# Nanobody designs against the deamidase CheD

The target is the chemoreceptor glutamine deamidase CheD from Cytophagales, and the binder is a 122-residue nanobody. All structures and binding effects described here come from computation, not measurement.

Target sequence: MRTHVLNIGEVKTDATPSIFTCFGLGSCIGLFVQDRATGISGGAHILLPEDVKANAKDGKCYNVKDALERLFMHFIRGGSTLDTLRAKFVGGANIITASGNVGEKNIRSVIDHLVAHRIFIAALDVGGSSSRTAHFHSCTSELRVRTAENNQYKIF

Starting nanobody: QVQLVESGGGSVQPGGSLRLSCVVSGYTSSIYAMGWFRQVPGKGLEWVSGIIPKLDYAYYADSVKGRFTISQDNAKNTVYLQMNSLKPEDTAMYYCAASTSGFRFYGDYDYWGKGTQVTVSS

Backbone model:
């Protein structure tokens, strides 16, 4: 089984059984998308909301808009349509109560884009004050999430 | 299971206001989304508004944005649709819906109420 670790700004897809992993999700979002009709799955590790300019000279997708466009491009090129996609996402915690509310803005931005594209939202585990680690298992469609304070995984 | 009961429908003149209520019972902590839909006889369902209760995020169809407000009262397990500046084309049967297994705001809801009639007559 192939494992894809998604660093900040990375987007990866795979048409074979895979595990997509995001470590250390504070205010960041781990977004996982699957098309059961084509067998393609993918994920993104998103740092910034859509309204923050991301100049990705390194080819990475740091904001929600760029990450979703890259994901959708890969799915469409692999034979998918958006109406068969299912999304699960996790993160957006408020670790620091400083101004900006980056975690909340990230959550809102992900939801706004998924709604705009009529993507089915299959599960979400967002907000709160705890950092998360997430593993999406494409074979089972399970999103497994643990916090930094607790090694017990919750399944979504 | 989740059960939904709407109320607050009725007749009103154009420009008037109504507030619909949807009382929710059952496994309310497992609800991902709540929504309002409407149906004119002989037409399909039209999505009106939705909310993600855990986040208090509200979404609206373009046809009602600025006139309708969806809100919630967690203490009463109730979702509201405040309808202002009503027009004859808002006349429809209004349904409350909820989902525990995923959603699109525009459809794919698991649980539905029986509906409440709204009539806007000139």
């Amino acid at each position: 089984m192939r494992t894809h670790v998604l660093n900040i700004g990375e987007v990866k897809t795979d048409a074979t059984p895979s595990i997509f992993t995001c470590f250390g999700l504070g205010s960041c979002i781990g977004l996982f998308v699957q098309d059961r009709a084509t067998g393609i799955s993918g994920g993104a590790h998103i740092l910034l909301p859509e309204d923050v300019k991301a100049n990705a000279k390194d080819g990475k997708c740091y904001n929600v808009k760029d990450a979703l466009e890259r994901l959708f491009m890969h799915f469409i090129r692999g034979g998918s349509t958006l109406d068969t996609l299912r999304a699960k996402f996790v993160g957006g915690a408020n670790i620091i109560t400083a101004s900006g509310n980056v975690g909340e803005k990230n959550i809102r931005s992900v939801i706004d884009h998924l709604v705009a594209h009529r993507i089915f939202i299959a599960a979400l585990d967002v907000g709160g004050s705890s950092s998360r680690t997430a593993h999406f298992h494409s074979c089972t469609s399970e999103l497994r999430v643990r916090t930094a304070e607790n090694n017990q995984y919750k399944i979504f | 299971q989740v059960q939904l009961v709407e109320s607050g429908g009725g007749s009103v003149q154009p420009g008037g206001s109504l507030r619909l209520s949807c009382v929710v019972s059952g496994y309310t902590s497992s609800i991902y989304a709540m929504g309002w839909f409407r149906q004119v006889p002989g037409k399909g369902l039209e999505w009106v508004s939705g909310i993600i209760p855990k986040l208090d995020y509200a979404y609206y169809a373009d046809s009602v944005k600025g006139r309708f407000t969806i809100s919630q009262d967690n203490a009463k397990n109730t979702v509201y649709l405040q309808m202002n500046s009503l027009k004859p084309e808002d006349t429809a049967m209004y349904y409350c819906a909820a989902s525990t297994s995923g959603f699109r705001f525009y459809g794919d809801y698991d649980y539905w109420g029986k509906g409440t009639q709204v009539t806007v007559s000139s």

Residues are numbered sequentially along each chain, without an antibody numbering scheme.

The target's site comprises a helical face (Ile107, Arg108, Ile111, Asp112, Val115), a loop from Arg118 to Ala122, the strand that follows it, and nearby Asp83. In the starting model, the binder's CDR2 lies against the helix, CDR3 follows the loop and reaches Val115, and CDR1 meets the strand. Each design is compared with the parent sequence, the best one up to that point. All mutations are in the binder.

## Design 1: G102V + R104M

The G102V + R104M variant is predicted to bind far less strongly than the parent sequence. In CDR3, Arg104 hydrogen-bonds to the backbone of the target's Asp83 and Arg118, which methionine's side chain cannot do. Valine also adds bulk where Gly102 skims the target loop. The variant has no reliable pose, so these explanations are inferences.

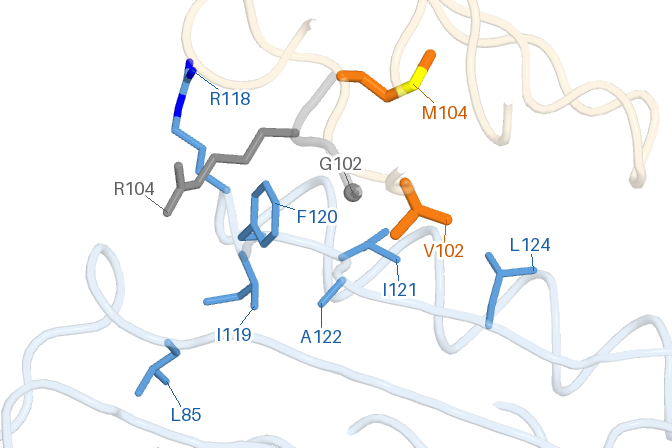
R104M and G102V are laid onto the parent's pose near target Arg118 and Phe120, with old side chains gray, new ones orange and target residues blue. These views use one predicted model apiece and draw its polar contacts as dashes; the discussion ignores those that don't recur across predictions.

## Design 2: Y57K + R104D

Carrying Y57K + R104D, the nanobody is probably a much weaker binder. Lysine replaces a CDR2 ring that rests on the target's Ile107, Arg108 and Ile111, and may be repelled by Arg108. Aspartate reverses the charge at 104 and cannot donate arginine's hydrogen bonds. No dependable complex emerges to separate these effects.

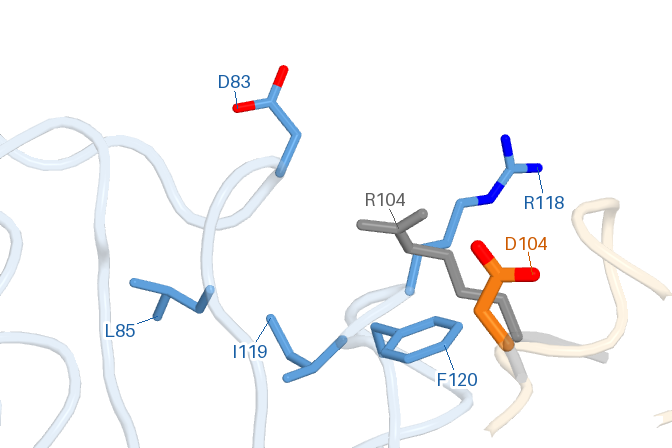
R104D is shown with target Asp83, Arg118 and Phe120.

## Design 3: Y57Q + G102D + F103T

Y57Q + G102D + F103T is predicted to weaken binding greatly, leaving the pose uncertain. The binder's Phe103 lies against the target's Ile121 and shares a backbone hydrogen bond with it. Threonine could keep that bond but offers less nonpolar surface, while the other mutations bring polar groups toward largely hydrophobic patches.

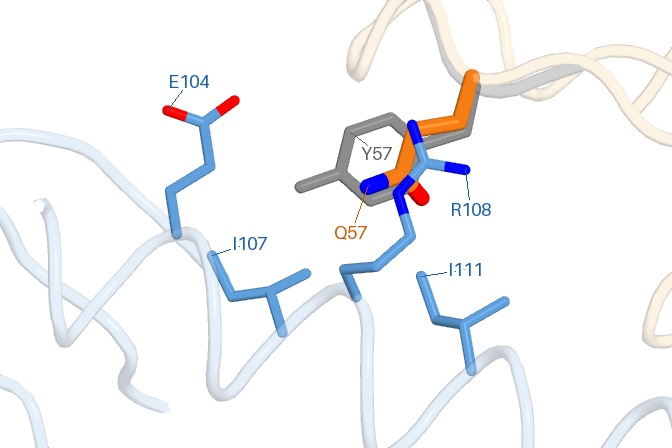
Y57Q is laid onto the parent's pose beside target Glu104, Ile107, Arg108 and Ile111.

## Design 4: Y57W + A58N + D108E

Y57W + A58N + D108E yields a looser binder in the model. Trp57 keeps tyrosine's contacts with the helix and touches the target's Glu104, but loses the hydrogen bond to its backbone. Asn58 gives up alanine's glancing contact with target Arg108, and the binder's Glu108 still meets Phe120. These small shifts do not identify a cause.

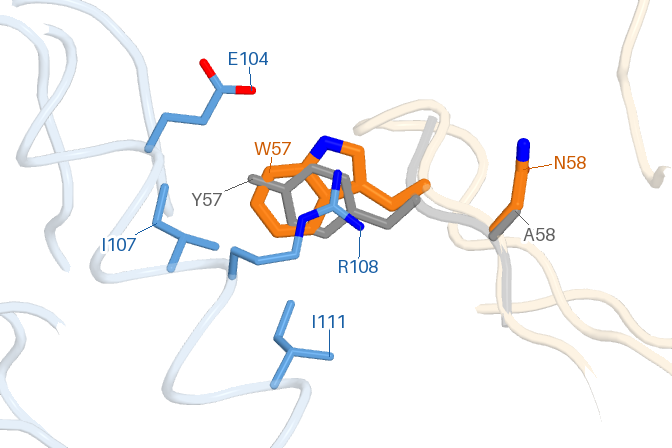
Y57W and A58N are shown with target Glu104, Ile107, Arg108 and Ile111.

## Design 5: Y57R + S101I + F103Y

With Y57R + S101I + F103Y, binding probably deteriorates sharply, and the binder cannot be placed with confidence. Arg57 would put positive charge beside the target's Arg108, and Tyr103 adds a hydroxyl near hydrophobic Ile121. Isoleucine enlarges a position that only brushed the target loop.

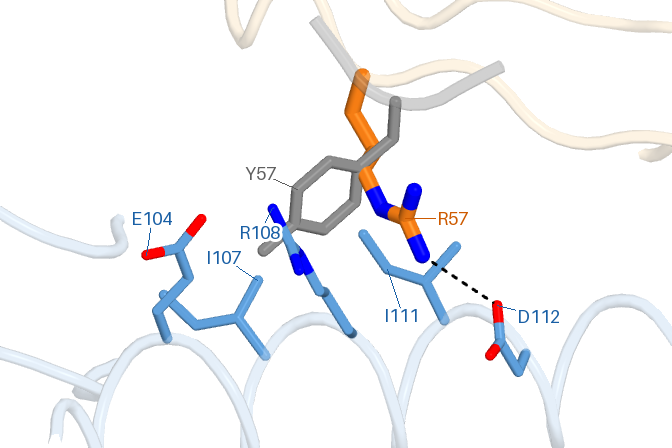
Y57R is shown with target Ile107, Arg108, Ile111 and Asp112.

## Design 6: Y32F + S101K + Y109A

In the Y32F + S101K + Y109A variant, the predicted bond with the target is far weaker than in the parent sequence. Tyr32 in CDR1 contacts the target's Ala123 and Leu124, and phenylalanine retains its ring. Ser101 is marginal to the interface, and Tyr109 makes no lasting contact. The old contacts do not explain the loss, and there is no trustworthy new pose.

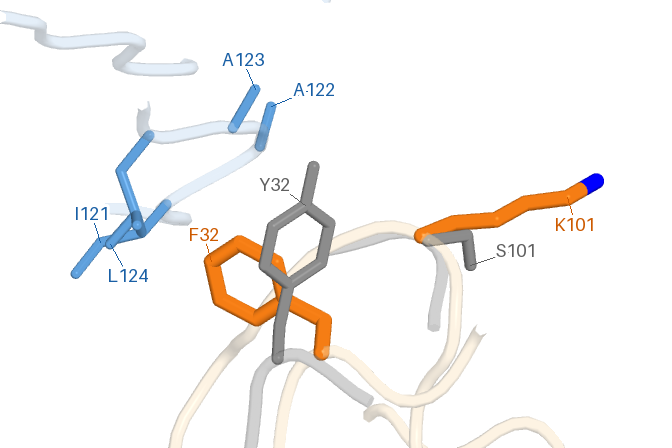
Y32F and S101K are shown with target Ile121 through Leu124.

## Design 7: S101W + G102Q + R104L

The S101W + G102Q + R104L variant is expected to bind far less strongly, with no settled pose. Leucine might still cover the target's Phe120 but cannot reproduce Arg104's hydrogen bonds. Two small CDR3 residues also grow considerably, which could crowd the target loop.

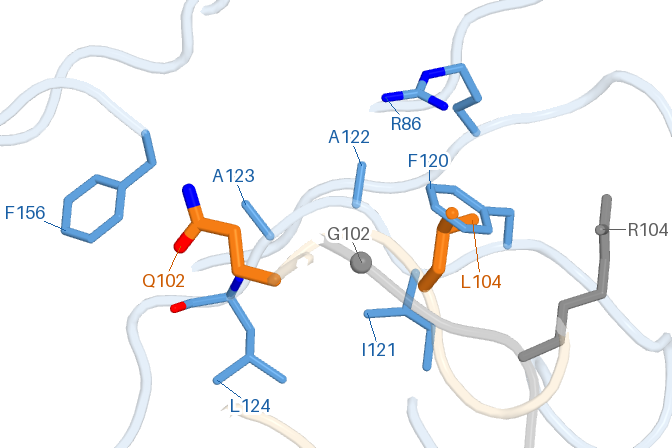
R104L and G102Q are laid onto the parent's pose near target Phe120 through Leu124.

## Design 8: Y57I + F105I

Carrying Y57I + F105I, the nanobody is probably a stronger binder than the parent sequence. Ile57 retains contact with the target's Arg108 but gives up Ile107, Ile111 and the hydrogen bond to Glu104. Ile105 meets Val115 as phenylalanine did, while the binder's Asp108 eases away from Phe120.

The lost contacts do not explain a gain, although compact, branched side chains may sit more comfortably against the helix. Tyr57's hydrogen bond is evidently dispensable in this combination. Both mutations enter the parent sequence.

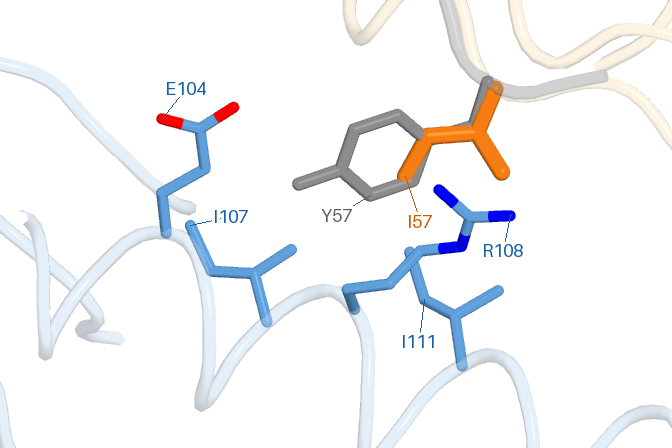
Y57I is shown with target Glu104, Ile107, Arg108 and Ile111.

## Design 9: P53T + I105F + D108P

P53T + I105F + D108P is predicted to weaken binding severely, with no credible pose. Phe105 already met the target's Val115 in the starting model, so the proline changes are likelier causes. Removing Pro53, which has no steady contact, could loosen CDR2, and proline at 108 could distort CDR3.

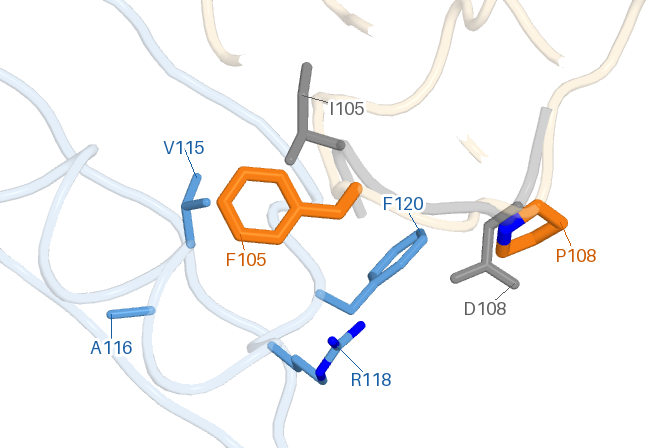
I105F and D108P are laid onto the parent's pose near target Val115, Arg118 and Phe120.

## Design 10: F103Y + Y106W

F103Y + Y106W yields a far looser binder by prediction, and its placement is unresolved. The binder's Tyr106 lies against the target's Val115 and Arg118, where tryptophan may be too large. The added hydroxyl at 103 may also be poorly accommodated beside Ile121.

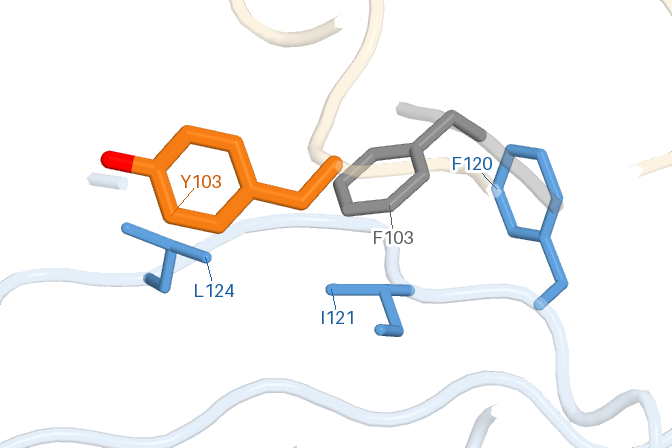
F103Y is laid onto the parent's pose beside target Phe120, Ile121 and Leu124.

## Design 11: Y32R + R104Q

For the Y32R + R104Q variant, binding probably deteriorates greatly. Arg32 brings a charge toward the target's nonpolar Ala123 and Leu124. Glutamine can donate hydrogen bonds, but it is shorter than Arg104 and uncharged, so it may fail to bridge the target's Asp83 and Arg118. No reliable pose tests either idea.

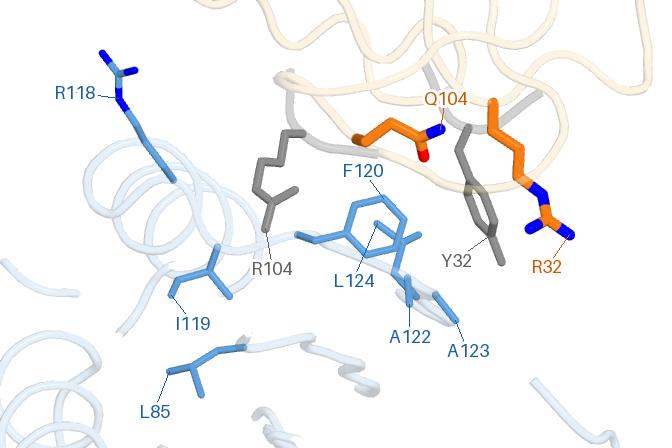
R104Q and Y32R are shown with target Arg118, Phe120, Ala123 and Leu124.

## Design 12: S101G + I105E

In the S101G + I105E variant, the computed bond with the target is much weaker, and the pose is indeterminate. Glutamate replaces the hydrophobic partner of the target's Val115 with a charge that would be costly to bury. Glycine at 101 may also make CDR3 more flexible.

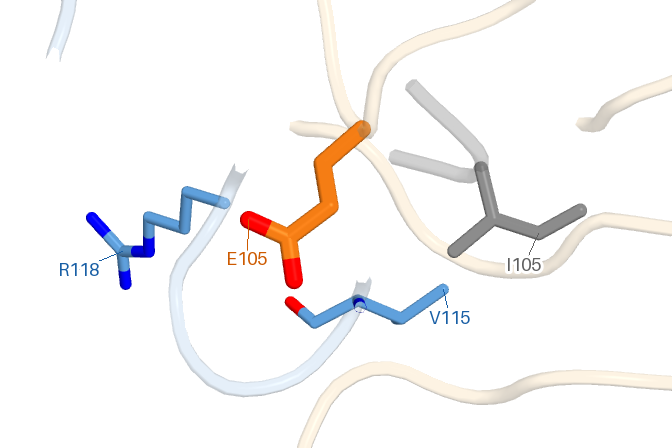
I105E is shown with target Val115 and Arg118.

## Design 13: I57T + G102R + F103N

The I57T + G102R + F103N variant is predicted to bind far less strongly and finds no convincing pose. Threonine keeps isoleucine's branching beside the target's Arg108 but is smaller and more polar. Arg102 needs much more room than glycine, and Asn103 removes the ring that covers target Ile121.

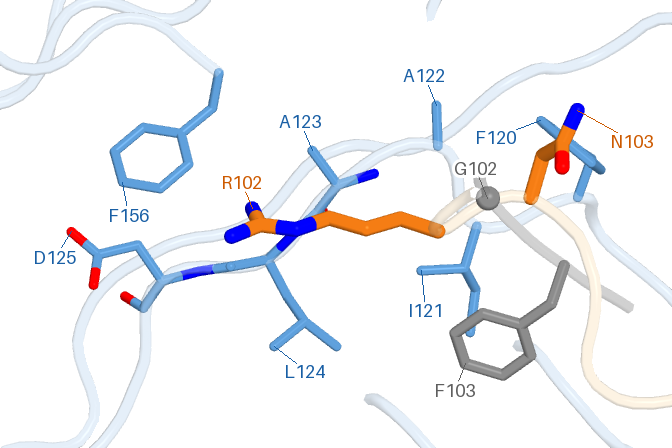
G102R and F103N are laid onto the parent's pose near target Phe120 through Asp125.

## Design 14: Y59F + I105L

Carrying Y59F + I105L, the nanobody is probably a far weaker binder, with no well-defined placement. Tyr59 in CDR2 contacts the target's Ile111, Asp112 and Val115 and hydrogen-bonds to Asp112. Losing its hydroxyl is a plausible cause, though leucine's different shape against Val115 could contribute.

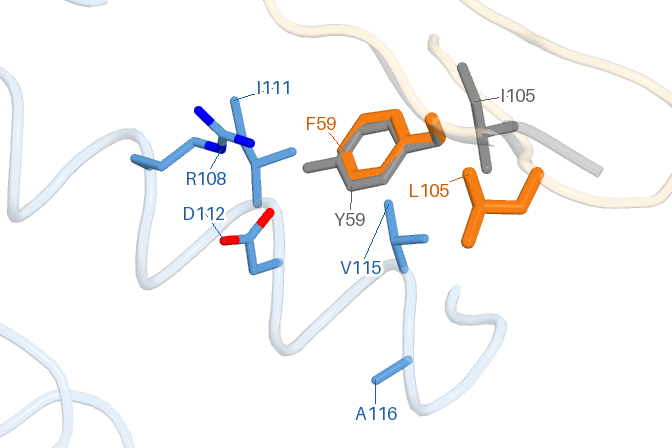
Y59F and I105L are laid onto the parent's pose near target Ile111, Asp112 and Val115.

## Design 15: F103Y + Y106S

F103Y + Y106S is expected to weaken binding greatly, leaving the pose in doubt. Serine is too short to replace Tyr106 against the target's Val115 and Arg118. However, F103Y also accompanies Y106W in design 10, so neither design isolates position 106.

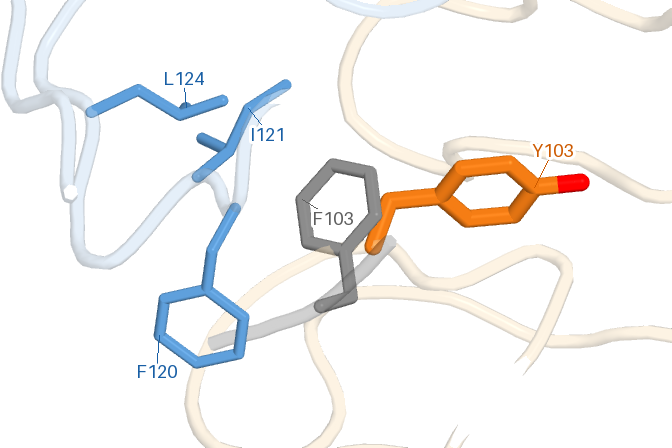
F103Y is laid onto the parent's pose with target Phe120, Ile121 and Leu124.

## Design 16: A58S + R104G

A58S + R104G yields a much looser binder in the prediction, without a dependable pose. Ala58 only grazes the target's Arg108, and serine is a small change. Glycine removes the whole side chain that reaches target Asp83, Arg118 and Phe120, making R104G the likelier cause.

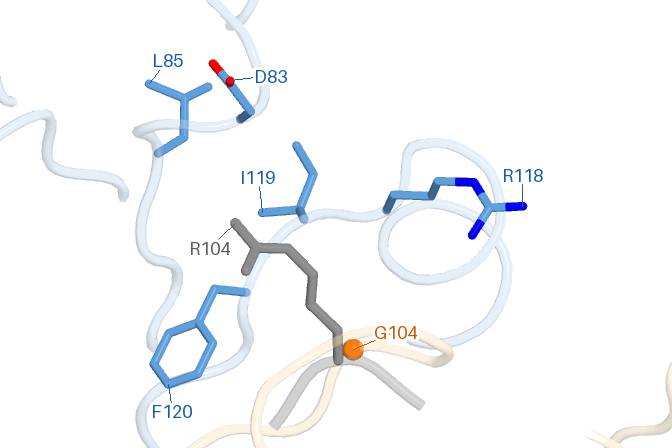
R104G is laid onto the parent's pose near target Asp83, Arg118 and Phe120.

## Design 17: S99A + S101K + G107S

For the S99A + S101K + G107S variant, binding probably improves. Positions 99 and 107 in CDR3 have no lasting target contact before or after, and Lys101 only brushes the target's Phe120 and Ala122. Elsewhere, the binder's Phe103 gains contact with Leu124 and Asp108 returns to Phe120. Tyr59 no longer presses against Asp112 but keeps its hydrogen bond.

The gain may reflect a better CDR3 conformation. S101K also appears in the much weaker design 6, so it cannot be credited alone. All three mutations are kept.

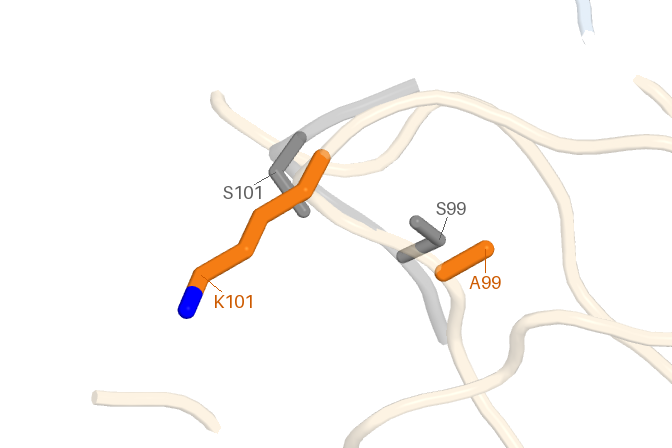
S101K and S99A are shown, with no target residue close enough to draw.

## The resulting nanobody

The best design overall is design 17, which carries Y57I + S99A + S101K + F105I + G107S relative to the start. Its modelled interface is confident, and it is predicted to bind far more strongly than the starting nanobody.

Final sequence: QVQLVESGGGSVQPGGSLRLSCVVSGYTSSIYAMGWFRQVPGKGLEWVSGIIPKLDIAYYADSVKGRFTISQDNAKNTVYLQMNSLKPEDTAMYYCAAATKGFRIYSDYDYWGKGTQVTVSS

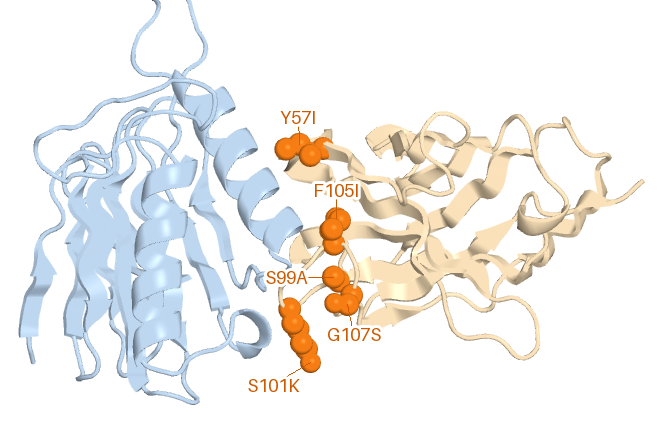
The final complex shows the target in pale blue and the binder in pale orange, with side chains that differ from the start as orange spheres.

## What CheD asks of a binder

Along the target loop, the predictions favor keeping the binder's Arg104, whose long side chain hydrogen-bonds to the backbone of Asp83 and Arg118 and lies against Phe120. They also favor Phe103, which pairs with Ile121's backbone and contacts Ile121 and Leu124. The binder's Asp108 adds contact with Phe120, and Tyr32 meets Ala123.

On the helix, they favor Tyr59 for its hydrogen bond to Asp112, with Ile105 and Tyr106 joining it around Val115. Aliphatic CDR2 residues complete this face: Ile52 on the target's Ile111, Leu55 on Ile107 and Ile57 on Arg108.

The predictions disfavor designs that replace Arg104 or Phe103, enlarge Gly102, or put charged or polar residues at 57 or glutamate at 105. Every design combines mutations, so these preferences are inferred from patterns. The predicted gains come from isoleucines facing the helix and from changes at the margins of CDR3, with the hydrogen-bonding residues at 59, 103 and 104 left in place.